# A nanobody at the helical surface of a glutaredoxin

The target, a glutaredoxin family protein from *Weissella viridescens*, presents helices that mix exposed phenylalanines and isoleucines with lysines and amides. A binder must cover the greasy side chains while leaving their polar neighbours access to water or a partner. Nothing here has been tested at the bench: structures and effects on binding are all predictions.

Target: MEVTVYSKNNCGKCSFVKNNLKQFGVDFKEINVDEDDKERAKLNAKGISSMPYVEYEGGSFTGVDIIGLKAIKELANDL

Starting nanobody: QVQLQESGGGLEQPGGSLRLSCATSGVDIENNVVGWYRQAPGKQRELVATFISGDMTDYADFVEGRFTISRDNAKNTVYLQMNGLRPEDTAVYYCHAAEVSGGYTLIAIYWGQGTQVTVSS

The two are predicted to dock like this:
């Protein structure tokens, strides 16, 4: 399962999401938009300006969305 | 046994205000994830505002500073102050709680029955 977490510097919400994914045993790719202007611009063009932003095979969400985090946990447990 | 009971919904005009309450029992609202989701007709349930570990909060982008989440730990109650109401805020608002381990690992998720908020067009 491929999971991407878009994050920013000094982001407690990003840490909460990443820590949950680690505890679920889910590998993820992290893209820090404060360090990658091209990736920030791509997200802004989609209307996404809030971090964390998480993409996975079942969808995407911004912020600390417990429905989204639970969905990722359930997909990981099915594998 | 965890119980969540919402109140404070109702009918308002655009630009008006409502204050939602969620009375809780069986969950430690200071040390767990607690907050609000909403579901409009024909849409999926979506995050509105939540407390995360400690006093850290998260708000959906559509809130645009109009809503404020708060809590009273002595009364085991979570609040959502809703100002600047718009017709698109019309939805059933659900209180939720998520038990976490170590301050961040989700164990269990609980939902209230919901309270209707209607904003006239």
């Amino acid at each position: 399962m491929e999971v991407t977490v878009y994050s920013k510097n000094n982001c407690g919400k990003c840490s909460f999401v990443k820590n949950n994914l680690k505890q679920f045993g889910v590998d993820f790719k992290e893209i820090n938009v404060d360090e990658d202007d091209k990736e920030r611009a791509k997200l802004n063009a989609k209307g996404i300006s809030s971090m964390p932003y998480v993409e996975y095979e079942g969808g995407s969400f911004t912020g600390v969305d417990i429905i989204g985090l639970k969905a990722i946990k359930e997909l990981a447990n099915d594998l | 046994q965890v119980q969540l009971q919402e109140s404070g919904g109702g009918l308002e005009q655009p630009g008006g205000s409502l204050r939602l309450s969620c009375a809780t029992s069986g969950v430690d609202i200071e040390n767990n994830v607690v907050g609000w989701y909403r579901q409009a007709p024909g849409k999926q349930r979506e995050l509105v505002a939540t407390f995360i570990s400690g006093d850290m909060t998260d708000y959906a982008d559509f809130v645009e500073g109009r809503f404020t989440i708060s809590r009273d730990n002595a009364k085991n109650t979570v609040y959502l102050q809703m100002n600047g109401l718009r017709p698109e805020d019309t939805a059933v608002y659900y209180c939720h709680a998520a038990e976490v381990s170590g301050g961040y690992t989700l164990i269990a998720i609980y939902w209230g029955q919901g309270t209707q908020v209607t904003v006239s067009s």

Numbering is sequential along each chain, not by an antibody scheme. All mutations are in the binder, and each step modifies the running best, initially the starting nanobody.

## The CDR2 and CDR3 contacts

Step 1 is Thr105Pro + Leu106Asp, in CDR3. Thr105 rests on target Gln23, while Leu106 covers target Ile66 and Leu69 and hydrogen-bonds to Asn20 through its backbone. The ranking is essentially unchanged, and neither mutation is kept. Both new residues lie by target Lys73, and binder Ile107 takes up Phe24 and Leu69, perhaps offsetting the contacts lost by Leu106 and Tyr104.

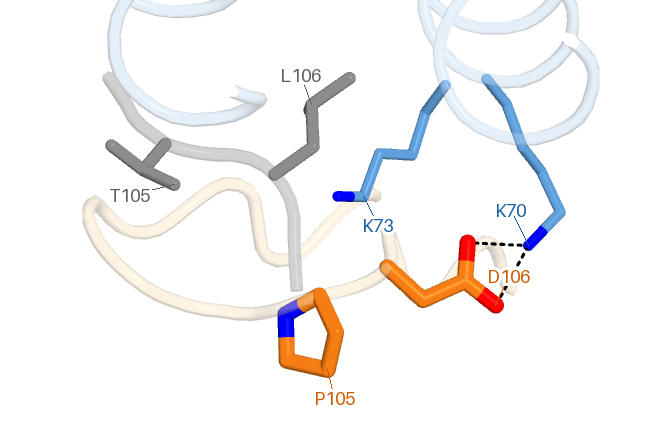
Thr105Pro + Leu106Asp near Lys70 and Lys73, with the old binder overlaid on the new pose; old side chains are gray, new ones orange and target residues blue. In every panel, a dashed line is a polar contact in that particular model; the description keeps to bonds found in a majority of the models.

In step 2, Met56Leu + Ala98Ile, the CDR2 methionine starts against target Gly12 and Lys13, and the CDR3 alanine against Ile66. The predicted effect is strongly negative. No reliable binding arrangement emerges; branched side chains may fit poorly here, but either mutation could be responsible.

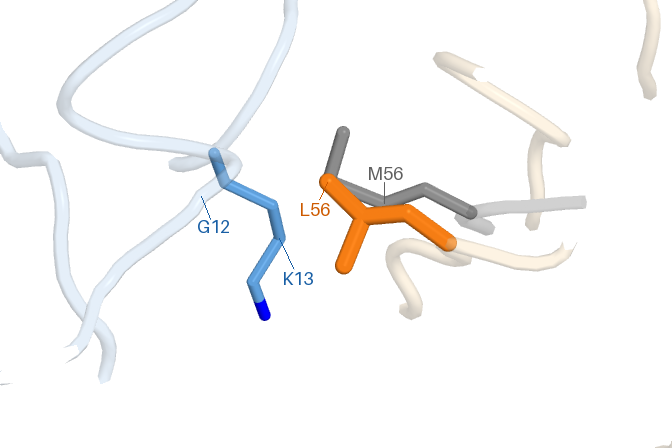
Met56Leu beside target Gly12 and Lys13.

Step 3 combines Asp58His + Leu106Arg. Besides Leu106, this replaces a CDR2 aspartate that forms a salt bridge with target Lys13, touches Gly63 and hydrogen-bonds to the Val64 backbone. The variant ranks lower. The binder shifts, with His58 against target Phe16, Val64 and Ile66, and Arg106 without a stable partner. Losing the charge pair is a plausible cause.

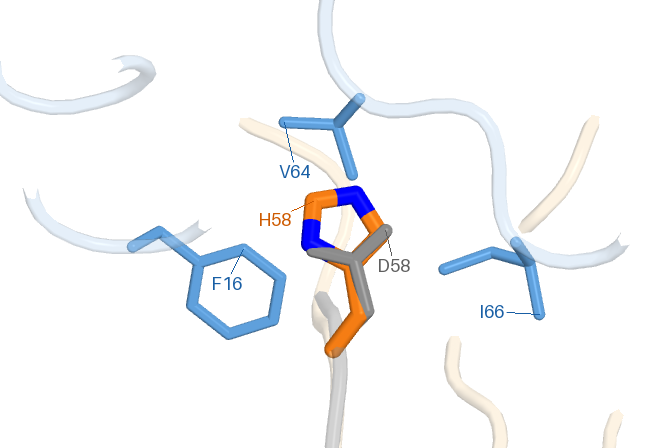
Asp58His with target Phe16, Val64 and Ile66, the old binder overlaid on the new pose.

## Around target Phe16

Step 4 makes Val33Leu + Val100Trp. Val33, in CDR1, touches target Phe16 and Ile66; Val100, in CDR3, has no consistent contact. The predicted effect is positive, and this becomes the running best. Trp100 lies against target Phe16, Asn20 and Ile66 and hydrogen-bonds to Asn20, whereas Leu33 only grazes Val64. The indole, a broad nonpolar ring with one donor, seems the likelier contributor, though it is not tested alone.

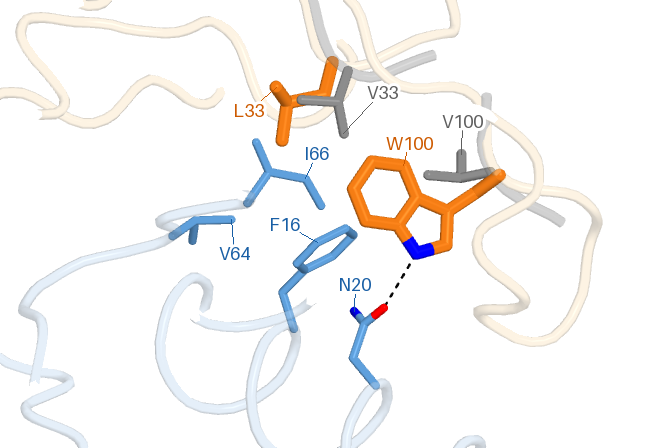
Val33Leu + Val100Trp among target Phe16, Asn20, Val64 and Ile66.

Step 5, Ser53Pro, alters a CDR2 residue with no lasting target contact. The design ranks higher and is carried forward. Pro53 meets target Phe16, and framework Leu47 now reaches Asp65. Proline probably helps by offering a compact nonpolar surface, and may also stiffen the loop.

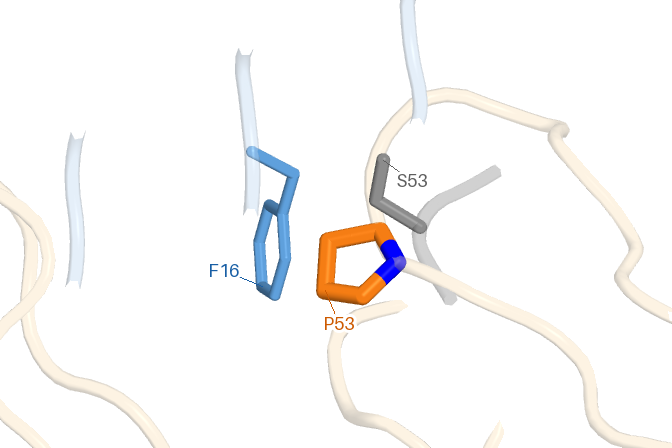
Ser53Pro beside target Phe16.

## Target Lys13 and the Val64 backbone

Step 6 pairs Asp58Arg + Gly103Leu, replacing the partner of target Lys13 and a CDR3 glycine that brushes Gln23. The result ranks far lower. The complex cannot be placed with confidence. Arginine would set like charges together and remove a hydrogen-bond acceptor, though the leucine may also interfere.

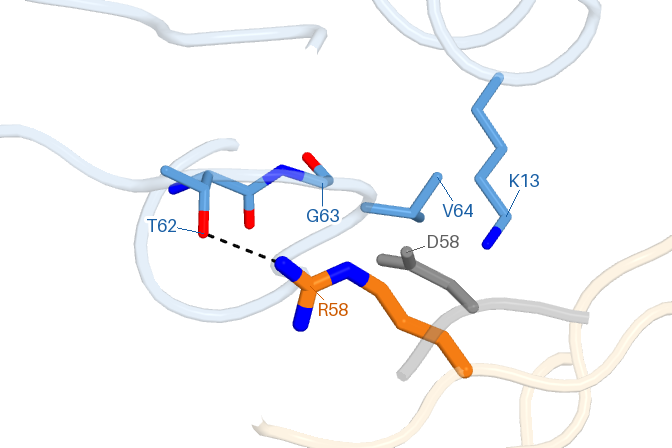
Asp58Arg with target Lys13, Thr62, Gly63 and Val64.

Step 7, Asp58Tyr + Ala98Tyr, changes the same aspartate and the alanine against target Ile66. The predicted effect is sharply negative. No dependable pose is found. Tyrosine cannot supply the charge at 58 and may be too bulky at 98.

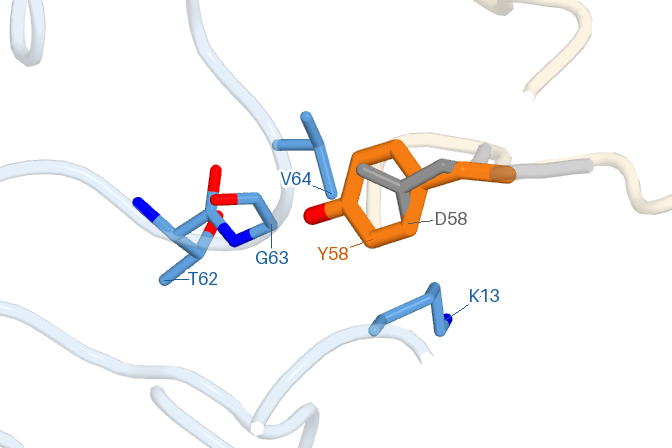
Asp58Tyr, overlaid on the earlier design's pose, with target Lys13, Thr62, Gly63 and Val64.

## CDR3 and the helix faces

Step 8 is Pro53Phe + Tyr104Thr. Both original residues touch target Phe16; Tyr104 also contacts Asn20 and hydrogen-bonds to Asn19. This pair ranks much lower. Phe53 still meets Phe16, while Thr104 touches only target Gln23. Losing proline's rigidity or putting a β-branched residue at 104 could explain the drop.

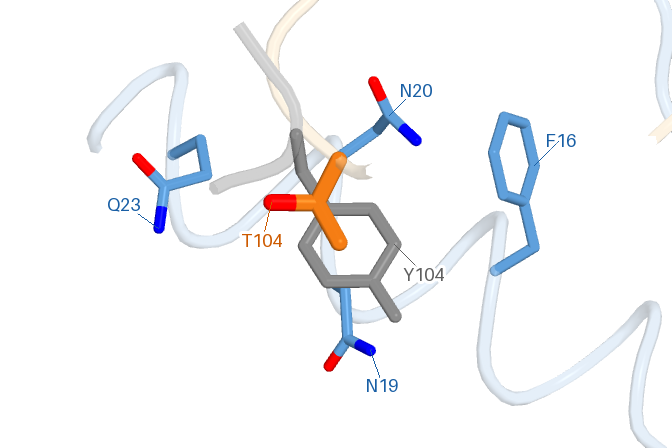
Tyr104Thr with target Phe16, Asn19, Asn20 and Gln23.

Step 9, Tyr104Gly + Leu106Asp, replaces that tyrosine and a leucine that now touches target Ile66 and bonds through its backbone to Lys73. The predicted effect is positive, and both mutations stay. Gly104 skims target Gln23 and Phe24, Asp106 forms a salt bridge with Lys70, and binder Ile107 gains Phe24 and Ile66. Binder Thr105 takes over the backbone bond to Lys73. Glycine may let the loop resettle, since Leu106Asp brought no gain alongside proline in step 1.

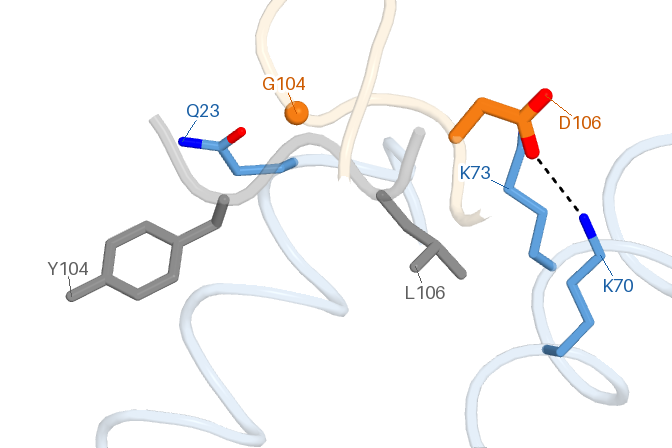
Tyr104Gly + Leu106Asp with target Gln23, Lys70 and Lys73, the old binder overlaid on the new pose.

## The nonpolar side chains of CDR2

In step 10, Ile52Met + Met56Ile, the isoleucine initially spans target Lys13, Phe16 and Val64, and the methionine covers Gly12. The swap ranks lower. Met52 keeps the same partners, but Ile56 merely brushes Lys13 and binder Pro53 loses Phe16. Shape appears to matter as well as hydrophobicity.

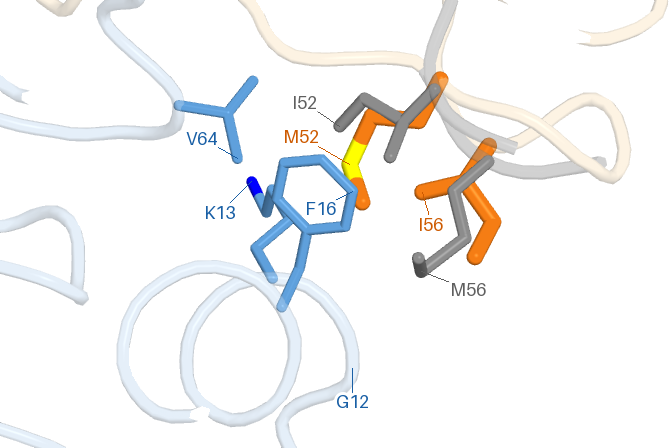
Ile52Met + Met56Ile with target Gly12, Lys13, Phe16 and Val64.

## Target Phe24, Ile66 and Lys70

Step 11 introduces Thr105Ser + Ile107Met. Their backbones hydrogen-bond to target Lys73 and Lys70 respectively, and Ile107 also covers Phe24 and Ile66. The predicted effect is neutral, so the running best stands. Both bonds persist, and Met107 trades Ile66 for Leu69 and Lys70, apparently an even exchange.

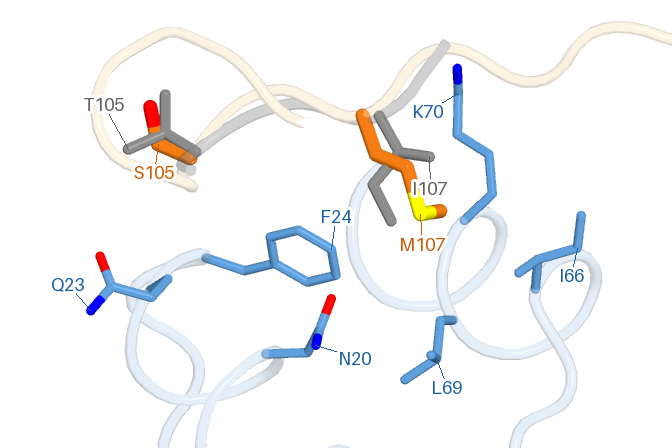
Thr105Ser + Ile107Met with target Asn20, Gln23, Phe24, Ile66, Leu69 and Lys70.

Step 12, Ile107Val + Ile109Asp, changes Ile107 and a CDR3 neighbour lying on target Ile66 and Lys70. The design ranks far lower. Val107 loses the backbone bond to Lys70, and Asp109 gains a salt bridge to that lysine but leaves Ile66. The charge pair probably cannot repay the lost nonpolar cover.

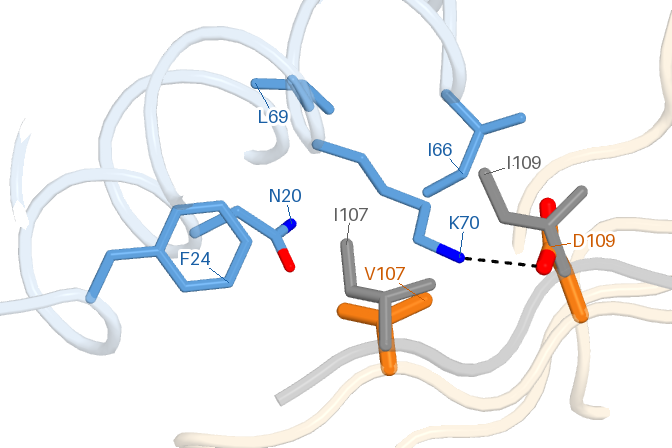
Ile107Val + Ile109Asp with target Asn20, Phe24, Ile66, Leu69 and Lys70.

## Polar edges and the nonpolar centre

Step 13 is Asp58Ala + Gly103Asp, at the positions facing target Lys13 and Gln23. A large negative effect is predicted. Ala58 only skims Lys13 and Val64, and Asp103 finds no regular partner. Since alanine is unlikely to crowd the site, the missing carboxylate is a good suspect, although position 103 may share the blame.

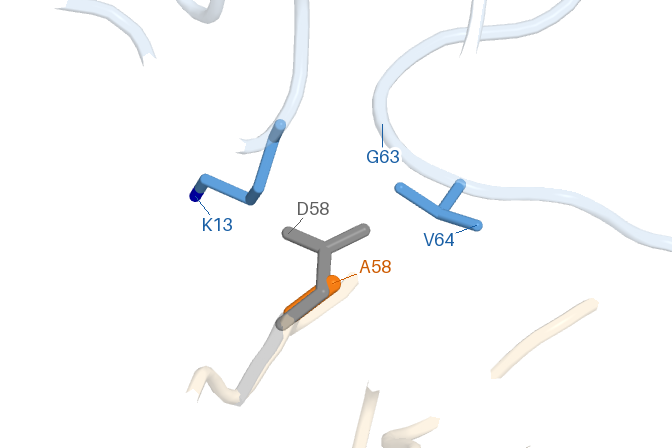
Asp58Ala with target Lys13, Gly63 and Val64.

Step 14 applies Leu33Val + Ile107Met. Leu33 now touches target Phe16, while Ile107 sits on Phe24 and Ile66 with its backbone bonded to Lys70. The variant ranks higher and becomes the running best. Val33 reaches both Phe16 and Ile66, and Met107 spans Phe24, Ile66, Leu69 and Lys70, keeping the bond. As methionine gave no gain in step 11, the restored valine, or the combination, probably matters.

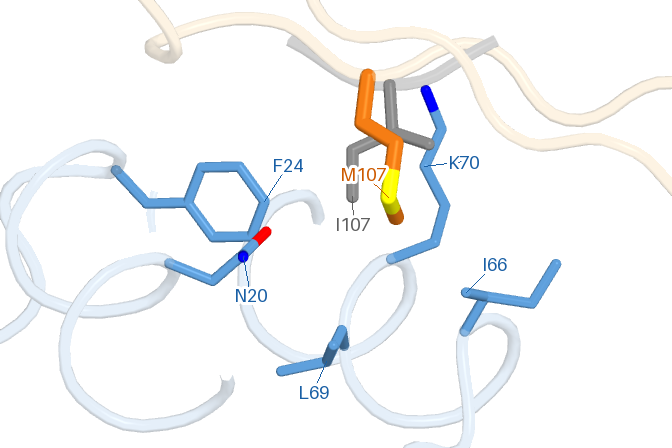
Ile107Met with target Asn20, Phe24, Ile66, Leu69 and Lys70.

## The rim of the interface

Step 15, Gly103Ser + Gly104Val, adds side chains where two glycines lightly touch target Gln23 and, for Gly104, Phe24. The predicted effect is strongly negative. Neither replacement holds a contact. Like threonine in step 8, valine is β-branched and may restrict the backbone at 104.

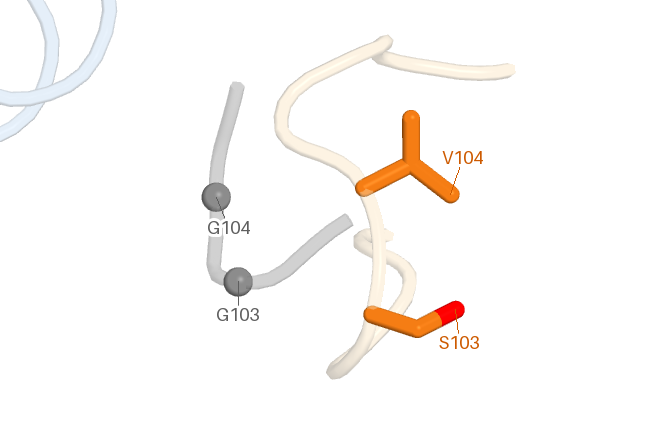
Gly103Ser + Gly104Val, with the old binder overlaid on the new pose and no target residue close enough to draw.

Step 16 joins Thr57Val + Gly103Ser, at residues that graze target Lys13 and Gln23 respectively. The ranking hardly moves, and neither is adopted. Both contacts stay slight, and the bridge from binder Asp106 to Lys70, absent in the running best, reappears. Tolerance of Ser103 points to Val104 as the problem in step 15.

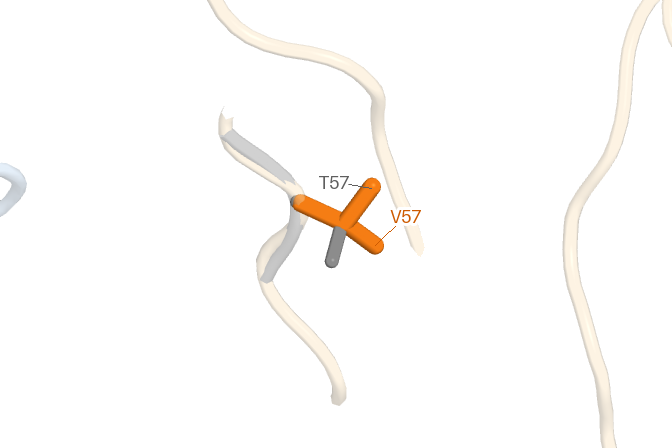
Thr57Val, with no target residue close enough to draw.

In step 17, Thr57Ile + Thr105Ser, one threonine brushes target Lys13 and the other bonds through its backbone to Lys73. No real change is predicted, and the running best stays. Both contacts survive, suggesting that neither side chain does much work.

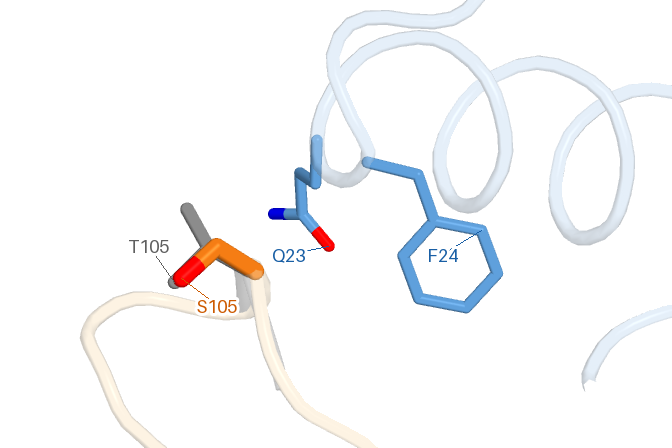
Thr105Ser near target Gln23 and Phe24.

Step 18 tests Thr105Ser alone, at that same contact with target Lys73. The effect is predicted to be neutral, and threonine remains. Serine keeps the bond, as expected for a backbone interaction.

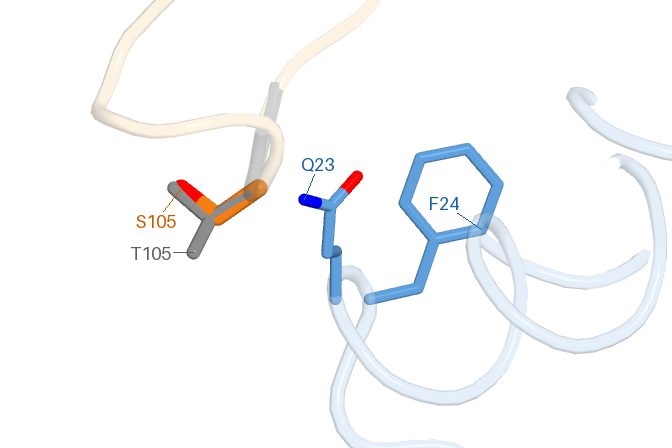
The single mutation Thr105Ser with target Gln23 and Phe24.

## What the site asks of a binder

The best design, from step 14, carries Ser53Pro + Val100Trp + Tyr104Gly + Leu106Asp + Ile107Met. It ranks far higher than the start, and its interface is predicted with confidence.

Final nanobody: QVQLQESGGGLEQPGGSLRLSCATSGVDIENNVVGWYRQAPGKQRELVATFIPGDMTDYADFVEGRFTISRDNAKNTVYLQMNGLRPEDTAVYYCHAAEWSGGGTDMAIYWGQGTQVTVSS

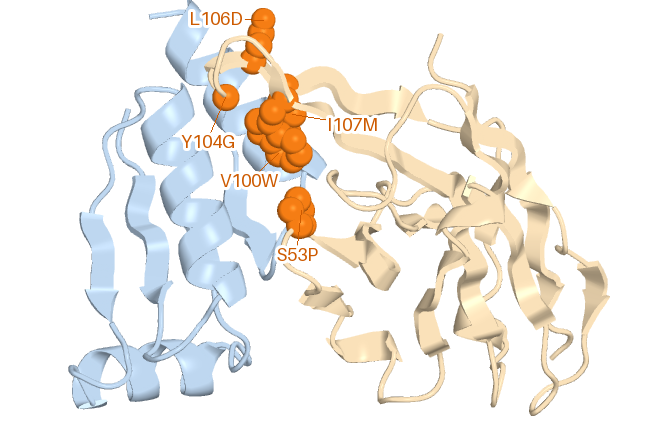
The whole final complex, target pale blue and binder pale orange, with side chains that differ from the start as orange spheres.

The predictions favor close nonpolar cover of the target's helices. Binder Val33, Ile52, Pro53 and Trp100 surround target Phe16, with the tryptophan also bonding to Asn20. Binder Ala98, Met107 and Ile109 meet target Ile66, and the methionine extends to Phe24 and Leu69. Framework Tyr37 and Trp111 cover target Ile67.

Among polar groups, they favor binder Asp58, which serves both target Lys13 and the Val64 backbone. Binder Asp106 is acceptable, but its bridge to Lys70 comes and goes. Glycine suits binder position 104, while 57 and 105 tolerate the substitutions tried.

The changes to avoid, all inferred from paired mutations, are removing the carboxylate at 58, enlarging Ala98, branching at 56, β-branching at 104 and placing a charge at 109.